The target is the large ribosomal subunit protein bL21 from Blattabacterium, possibly just one domain of it: MTYAIANIKNKQFKLIENQYIYVPHVSSNVGEIILLDQVFLFHKEGELFLGNPFLEEINVKIEVLQHVKGKKIIIFKKKRRKGYQVKNGFRPLFSKIKIISFLEKKQEKK

The starting binder is a miniprotein of 73 residues: DKKRIIINIWIIIRIVQVLLEDPDEDTIKIAFKLLRKALKLVKKVNSKELFSIVYRLFEKVKEVEIEIKKKNQ

The site lies mostly on the target's strands. Target residues Y3, I5, F13, F40, L41, L48 and L50 give it a hydrophobic character, Q12, K14 and H43 add polar groups, and a loop supplies N52 and P53. The binder meets this surface with helix 1 and helix 2. Each mutant is compared with the parent, meaning the best design so far. All structures and binding effects here are computed estimates that only experiments could confirm.

## Mutant 1: T27D

Q: For binding to the target, is the T27D mutant an upgrade or a downgrade?

A: A predicted downgrade. Binder T27, in helix 2, only grazes target K14, whereas aspartate forms a salt bridge with it. Elsewhere, however, binder R4 loses its hydrogen bond to the backbone of target N52, and binder V18 and L19 lose their packing against target K14 and Y3, respectively. These losses may outweigh the new charge pair, and T27 stays.

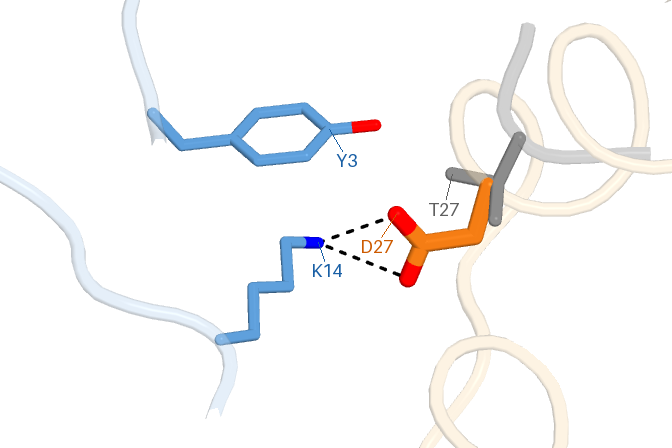
T27D near target Y3 and K14, with the old side chain in gray, the new one in orange and target residues in blue. Only one of the repeated predictions is pictured each time, with dashes for its possible hydrogen bonds; the text follows the consensus of the predictions, so the two can differ.

## Mutant 2: R14N

Q: What is the expected binding outcome of R14N?

A: Probably diminished binding. Binder R14, in helix 1, lies against target Q12. Asparagine is shorter and uncharged, so it may fail to reach that partner, but the mutant cannot be placed on the target reliably enough to tell. The parent keeps R14.

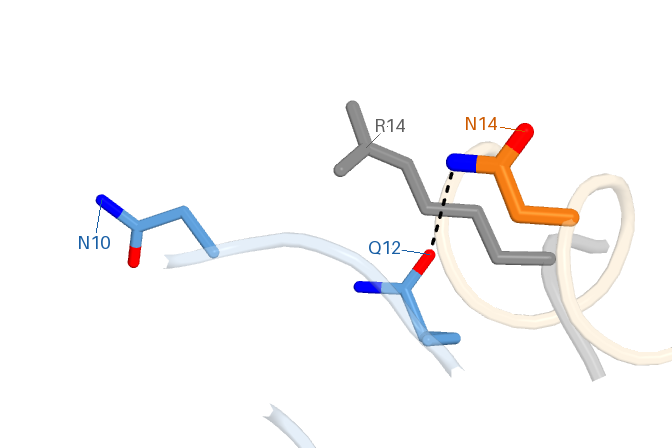
R14N with target N10 and Q12.

## Mutant 3: I15L

Q: How about I15L: good idea or bad idea for binding?

A: Good idea; predicted affinity rises. Binder I15, in helix 1, sits against the hydrophobic target residues I5, F40 and L41, and leucine keeps the same partners, so the contacts alone do not explain the gain. Leucine branches farther from the backbone and generally suits a helix better, which may improve the fit. The I15L mutant becomes the parent.

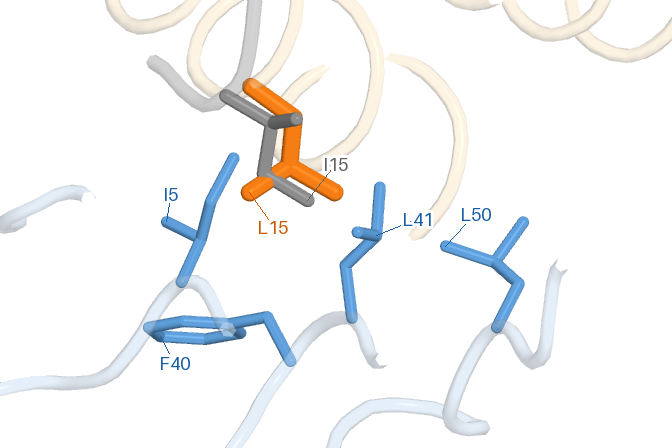
I15L with target I5, F40, L41 and L50.

## Mutant 4: V18T

Q: Does V18T weaken or strengthen binding to the target?

A: It greatly weakens predicted binding. In this parent, V18 of helix 1 touches target I5 and Q12, while threonine retains only I5. Binder R4 also loses its hydrogen bonds to target N52, and binder L34 parts from target L41. Threonine is close to valine in shape, so the likely cost is a hydroxyl where the target prefers a methyl group. V18 stays.

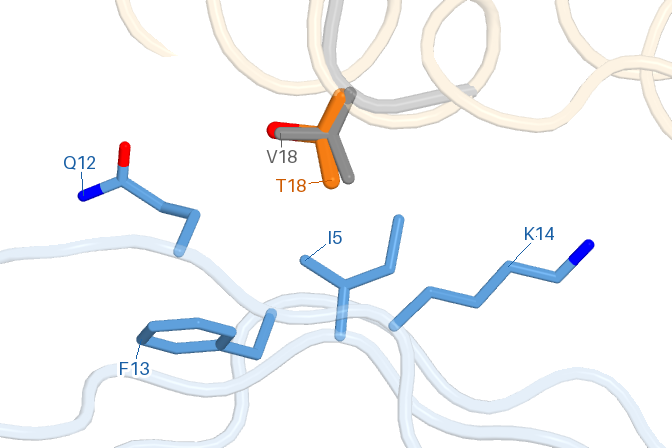
V18T with target I5, Q12, F13 and K14.

## Mutant 5: L19V

Q: In terms of binding, is L19V an improvement or a regression over the parent?

A: A large computed regression. Binder L19, in helix 1, rests against target Y3 and I5. The valine mutant has no dependable modelled complex, so its contacts are unknown. Valine is still hydrophobic, which suggests that leucine's reach or shape matters here. L19 is retained.

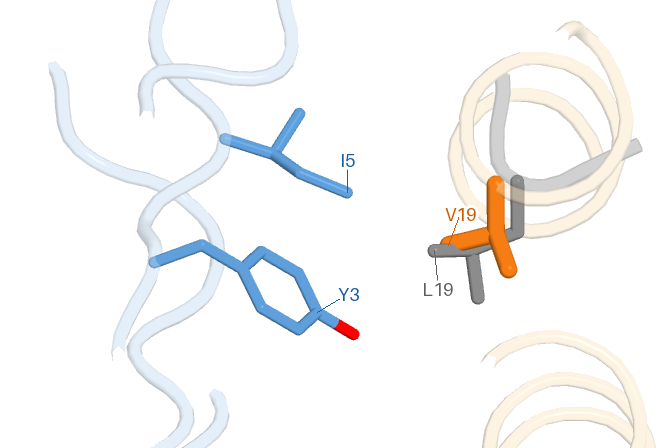
L19V with target Y3 and I5.

## Mutant 6: I30L

Q: Is I30L an upgrade or a downgrade for binding?

A: A steep predicted downgrade. Binder I30, in helix 2, contacts target H43 and L48, and with leucine the binder's placement becomes uncertain. The two side chains are the same size, so the position of the branch may be the problem. A swap that helps at binder position 15 need not help elsewhere, and this one is dropped.

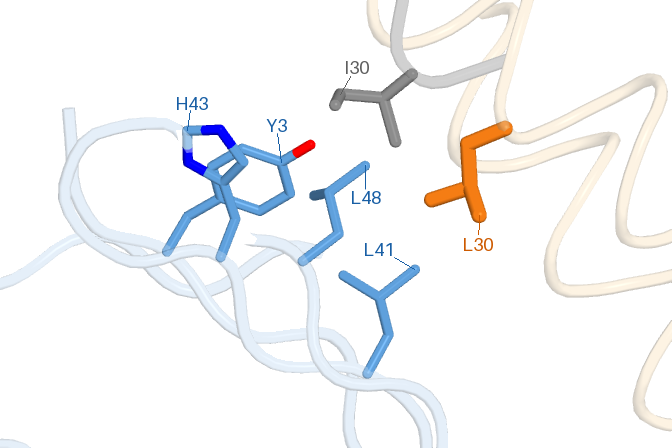
I30L with target Y3, L41, H43 and L48.

## Mutant 7: I12S

Q: What is I12S expected to do to binding?

A: Probably diminish it. Binder I12, in helix 1, leans on target L50, but the small, polar serine makes no lasting contact with the target. A hydrogen bond from binder R4 to target N52 also disappears, as does the contact between binder L34 and target L41. Removing hydrophobic bulk plausibly loosens the surrounding interface, and I12 stays.

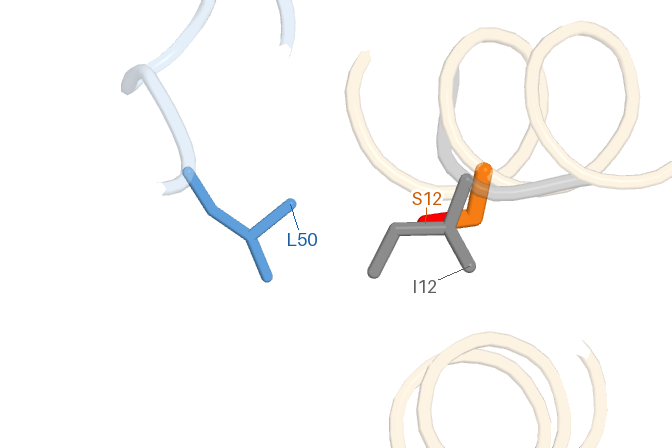
I12S with target L50.

## Mutant 8: D22G

Q: And D22G: good idea or bad idea for binding?

A: Bad idea; modelled binding drops. Binder D22 lies in a loop and only brushes target K14, as does glycine, so the local contacts explain little. Farther away, binder R4 loses a hydrogen bond to target N52. Glycine may make the loop too flexible, or the lost negative charge may matter near a lysine. The parent keeps D22.

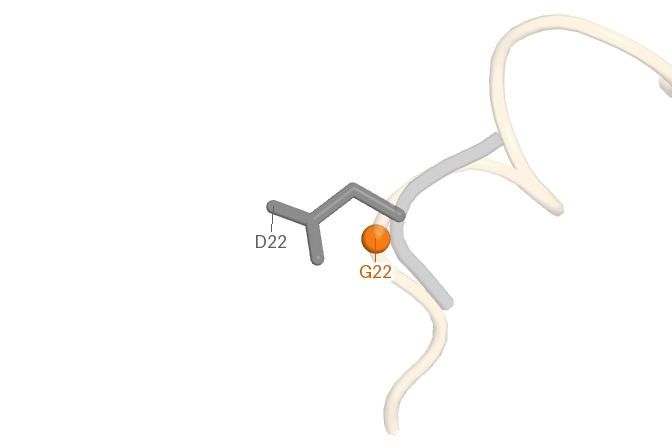
D22G, with no target residue close enough to be drawn.

## Mutant 9: T27Y

Q: Does T27Y weaken or strengthen binding?

A: It is predicted to weaken it. Binder T27 makes only glancing contact with target Y3 and K14 in this parent, while tyrosine packs against both and reaches target M1. The added contacts do not account for the decline. Since aspartate also adds an interaction here and fares worse, a new contact is evidently no guarantee of a better design. T27 stays.

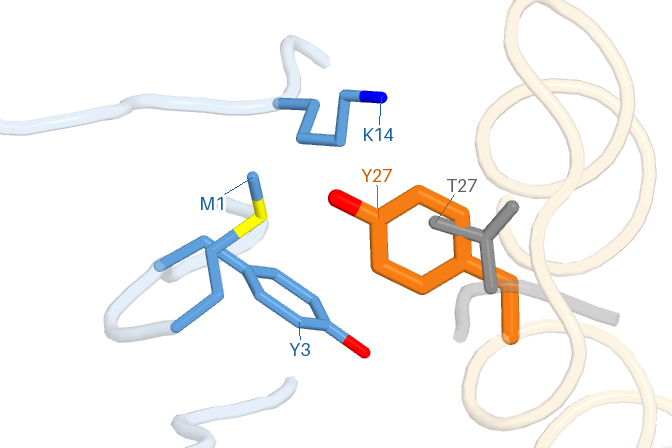
T27Y with target M1, Y3 and K14.

## Mutant 10: V18M

Q: Compared with the parent, is V18M an improvement or a regression in binding?

A: A large predicted regression. Binder V18 fits against target I5 and Q12, whereas the methionine mutant yields no trustworthy bound arrangement. The longer, more flexible chain may not fit there. Together with V18T, this suggests that the position needs to be both compact and nonpolar, and valine remains.

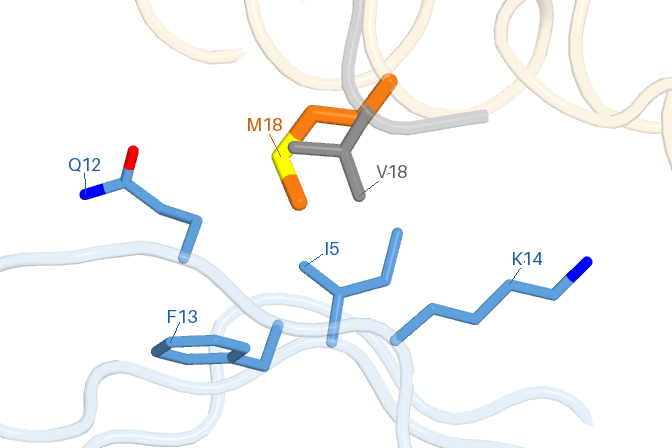
V18M with target I5, Q12, F13 and K14.

## Mutant 11: L34F

Q: For binding to the target, is L34F an upgrade or a downgrade?

A: A major downgrade in computed binding. Binder L34, in helix 2, nestles against target L41 and L50. With phenylalanine it is unclear how the binder sits on the target. The ring is hydrophobic but may be too broad and rigid to mesh with those leucines, so L34 stays.

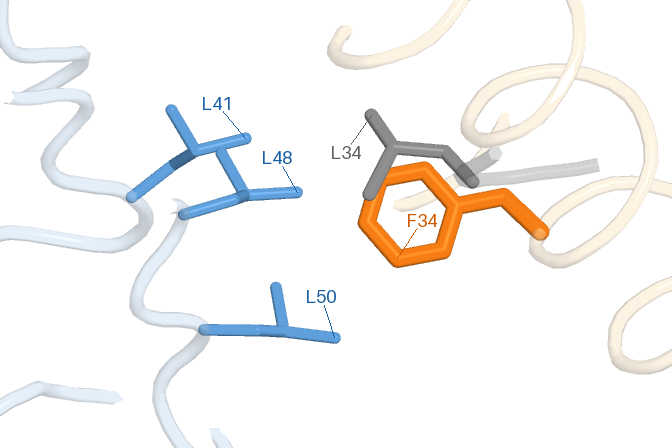
L34F with target L41, L48 and L50.

## Mutant 12: L15K

Q: What binding outcome is expected from L15K?

A: Probably much diminished binding. Binder L15 faces target I5, F40 and L41, and no reliable complex emerges with lysine in its place. A likely reason is the cost of taking a charged group out of water and setting it among hydrophobic side chains. The parent keeps L15.

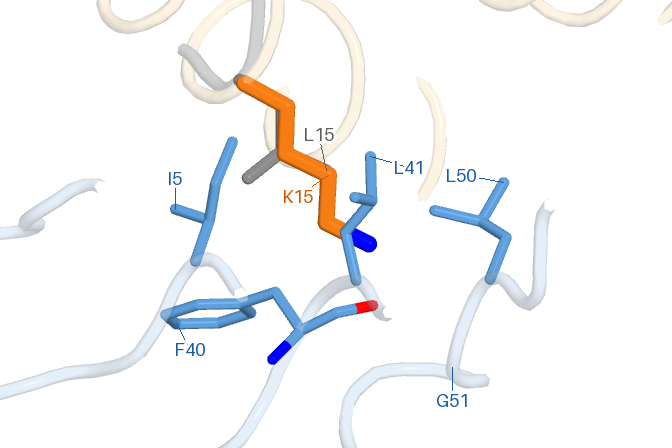
L15K laid onto the parent's pose, with target I5, F40, L41, L50 and G51.

## Mutant 13: I30V

Q: What about I30V: good idea or bad idea for binding?

A: Good idea; computed affinity rises. Valine keeps isoleucine's contacts with target H43 and L48, and binder R4 loses a hydrogen bond to target N52, so the contacts offer no clear reason for the gain. Valine is smaller than isoleucine but shares its branch next to the backbone, which leucine lacks. Read alongside I30L, this points to a snug spot that favors a short, beta-branched side chain. The new parent is I15L/I30V.

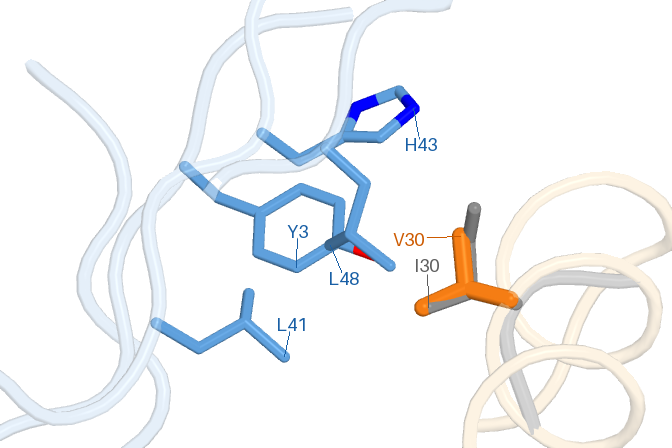
I30V with target Y3, L41, H43 and L48.

## Mutant 14: K29R

Q: Does K29R weaken or strengthen binding to the target?

A: Neither; predicted binding is about steady. Binder K29, in helix 2, has no persistent contact with the target, and arginine gains none. Exchanging one positive side chain for another probably changes little that the target can sense. The parent keeps K29.

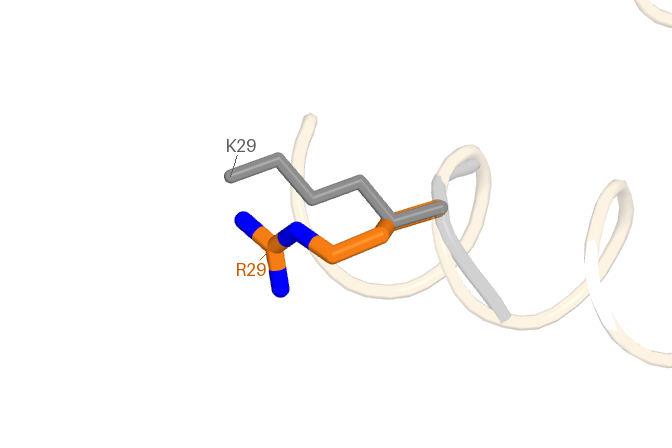
K29R, with no target residue near enough to be shown.

## Mutant 15: L15V

Q: In terms of binding, is L15V an improvement or a regression over the parent?

A: A large modelled regression. Binder L15 reaches target I5, F40 and L41, but valine misses L41. Binder N8 gains contact with target P53 while binder I11 loses it, and binder R4 gives up its hydrogen bond to the backbone of target N52. The shorter side chain seems to underfill the patch and let helix 1 shift. L15 stays, having outperformed isoleucine, lysine and valine.

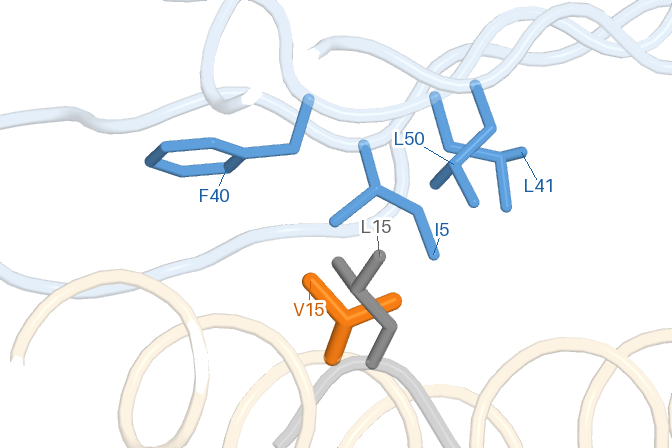
L15V with target I5, F40, L41 and L50.

## Mutant 16: I12L

Q: Is the I12L mutant an upgrade or a downgrade for binding?

A: Neither; it is predicted to be a sideways move. Leucine meets target L50 as isoleucine does, and binder T27 picks up packing against target Y3 with no clear benefit. Given the result with serine, binder position 12 appears to need hydrophobic bulk while tolerating either branching pattern. I12 is retained.

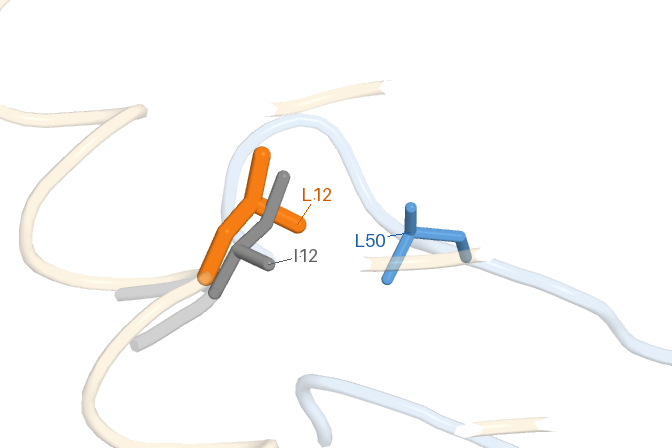
I12L with target L50.

## Mutant 17: L34T

Q: What is the expected binding outcome of L34T?

A: Probably diminished binding. Binder L34 spans target L41 and L50, whereas threonine touches only L50. Binder V18 also loses its contact with target Q12. Threonine is likely too short and polar to cover this hydrophobic surface, and the parent is unchanged.

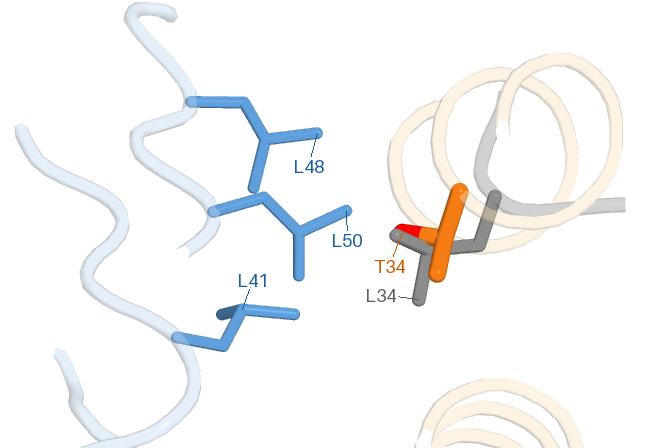
L34T with target L41, L48 and L50.

## Mutant 18: L34Y

Q: How about L34Y: good idea or bad idea for binding?

A: Bad idea; predicted binding drops sharply. Leucine lies against target L41 and L50, but the tyrosine mutant cannot be positioned with any certainty. This echoes L34F and suggests that an aromatic ring is trouble here with or without a hydroxyl. L34 stays.

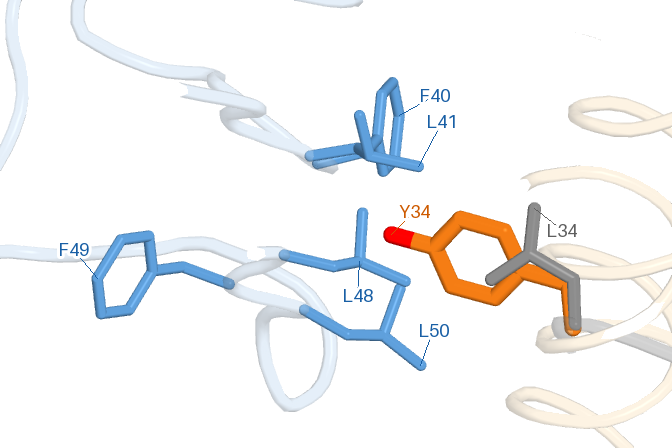
L34Y laid onto the parent's pose, with target F40, L41, L48, F49 and L50.

## The resulting design

The best design overall is I15L/I30V. It is predicted to bind far better than the starting binder, and its interface is modelled with confidence.

Its sequence is: DKKRIIINIWIIIRLVQVLLEDPDEDTIKVAFKLLRKALKLVKKVNSKELFSIVYRLFEKVKEVEIEIKKKNQ

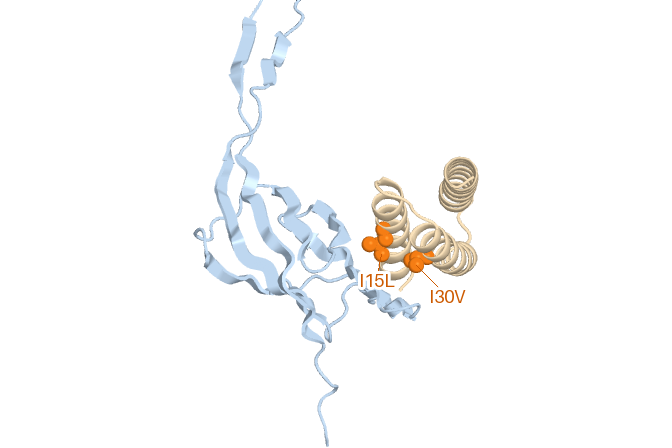
The whole final complex, with the target in pale blue, the binder in pale orange and the side chains changed by I15L/I30V as orange spheres.

## What this target wants

The predictions favor closely fitted aliphatic side chains against the target's strands. On binder helix 1, that means leucine at 15 against target I5, F40 and L41, compact valine at 18 against target I5, Q12 and K14, and leucine at 19 against target Y3 and I5. Either isoleucine or leucine serves at 12, against target L50. On helix 2, they favor valine at 30 against target H43 and L48, and leucine at 34 across target L41 and L50.

Around this core, binder R14 packs against and hydrogen-bonds to target Q12, and is preferred over asparagine. Binder R4 and N8 hydrogen-bond to target N52, binder I11 meets target F40 and P53, and binder K33 rests on target L48, although no mutant tests these positions.

The predictions disfavor charge at binder position 15, polar replacements at 12, 18 and 34, and shortening to valine at 15 or 19. They also disfavor methionine at 18, leucine at 30, aromatic rings at 34, glycine at 22, and aspartate or tyrosine at 27 despite the extra contacts. Overall, predicted binding improves through small changes of shape at positions that are already hydrophobic.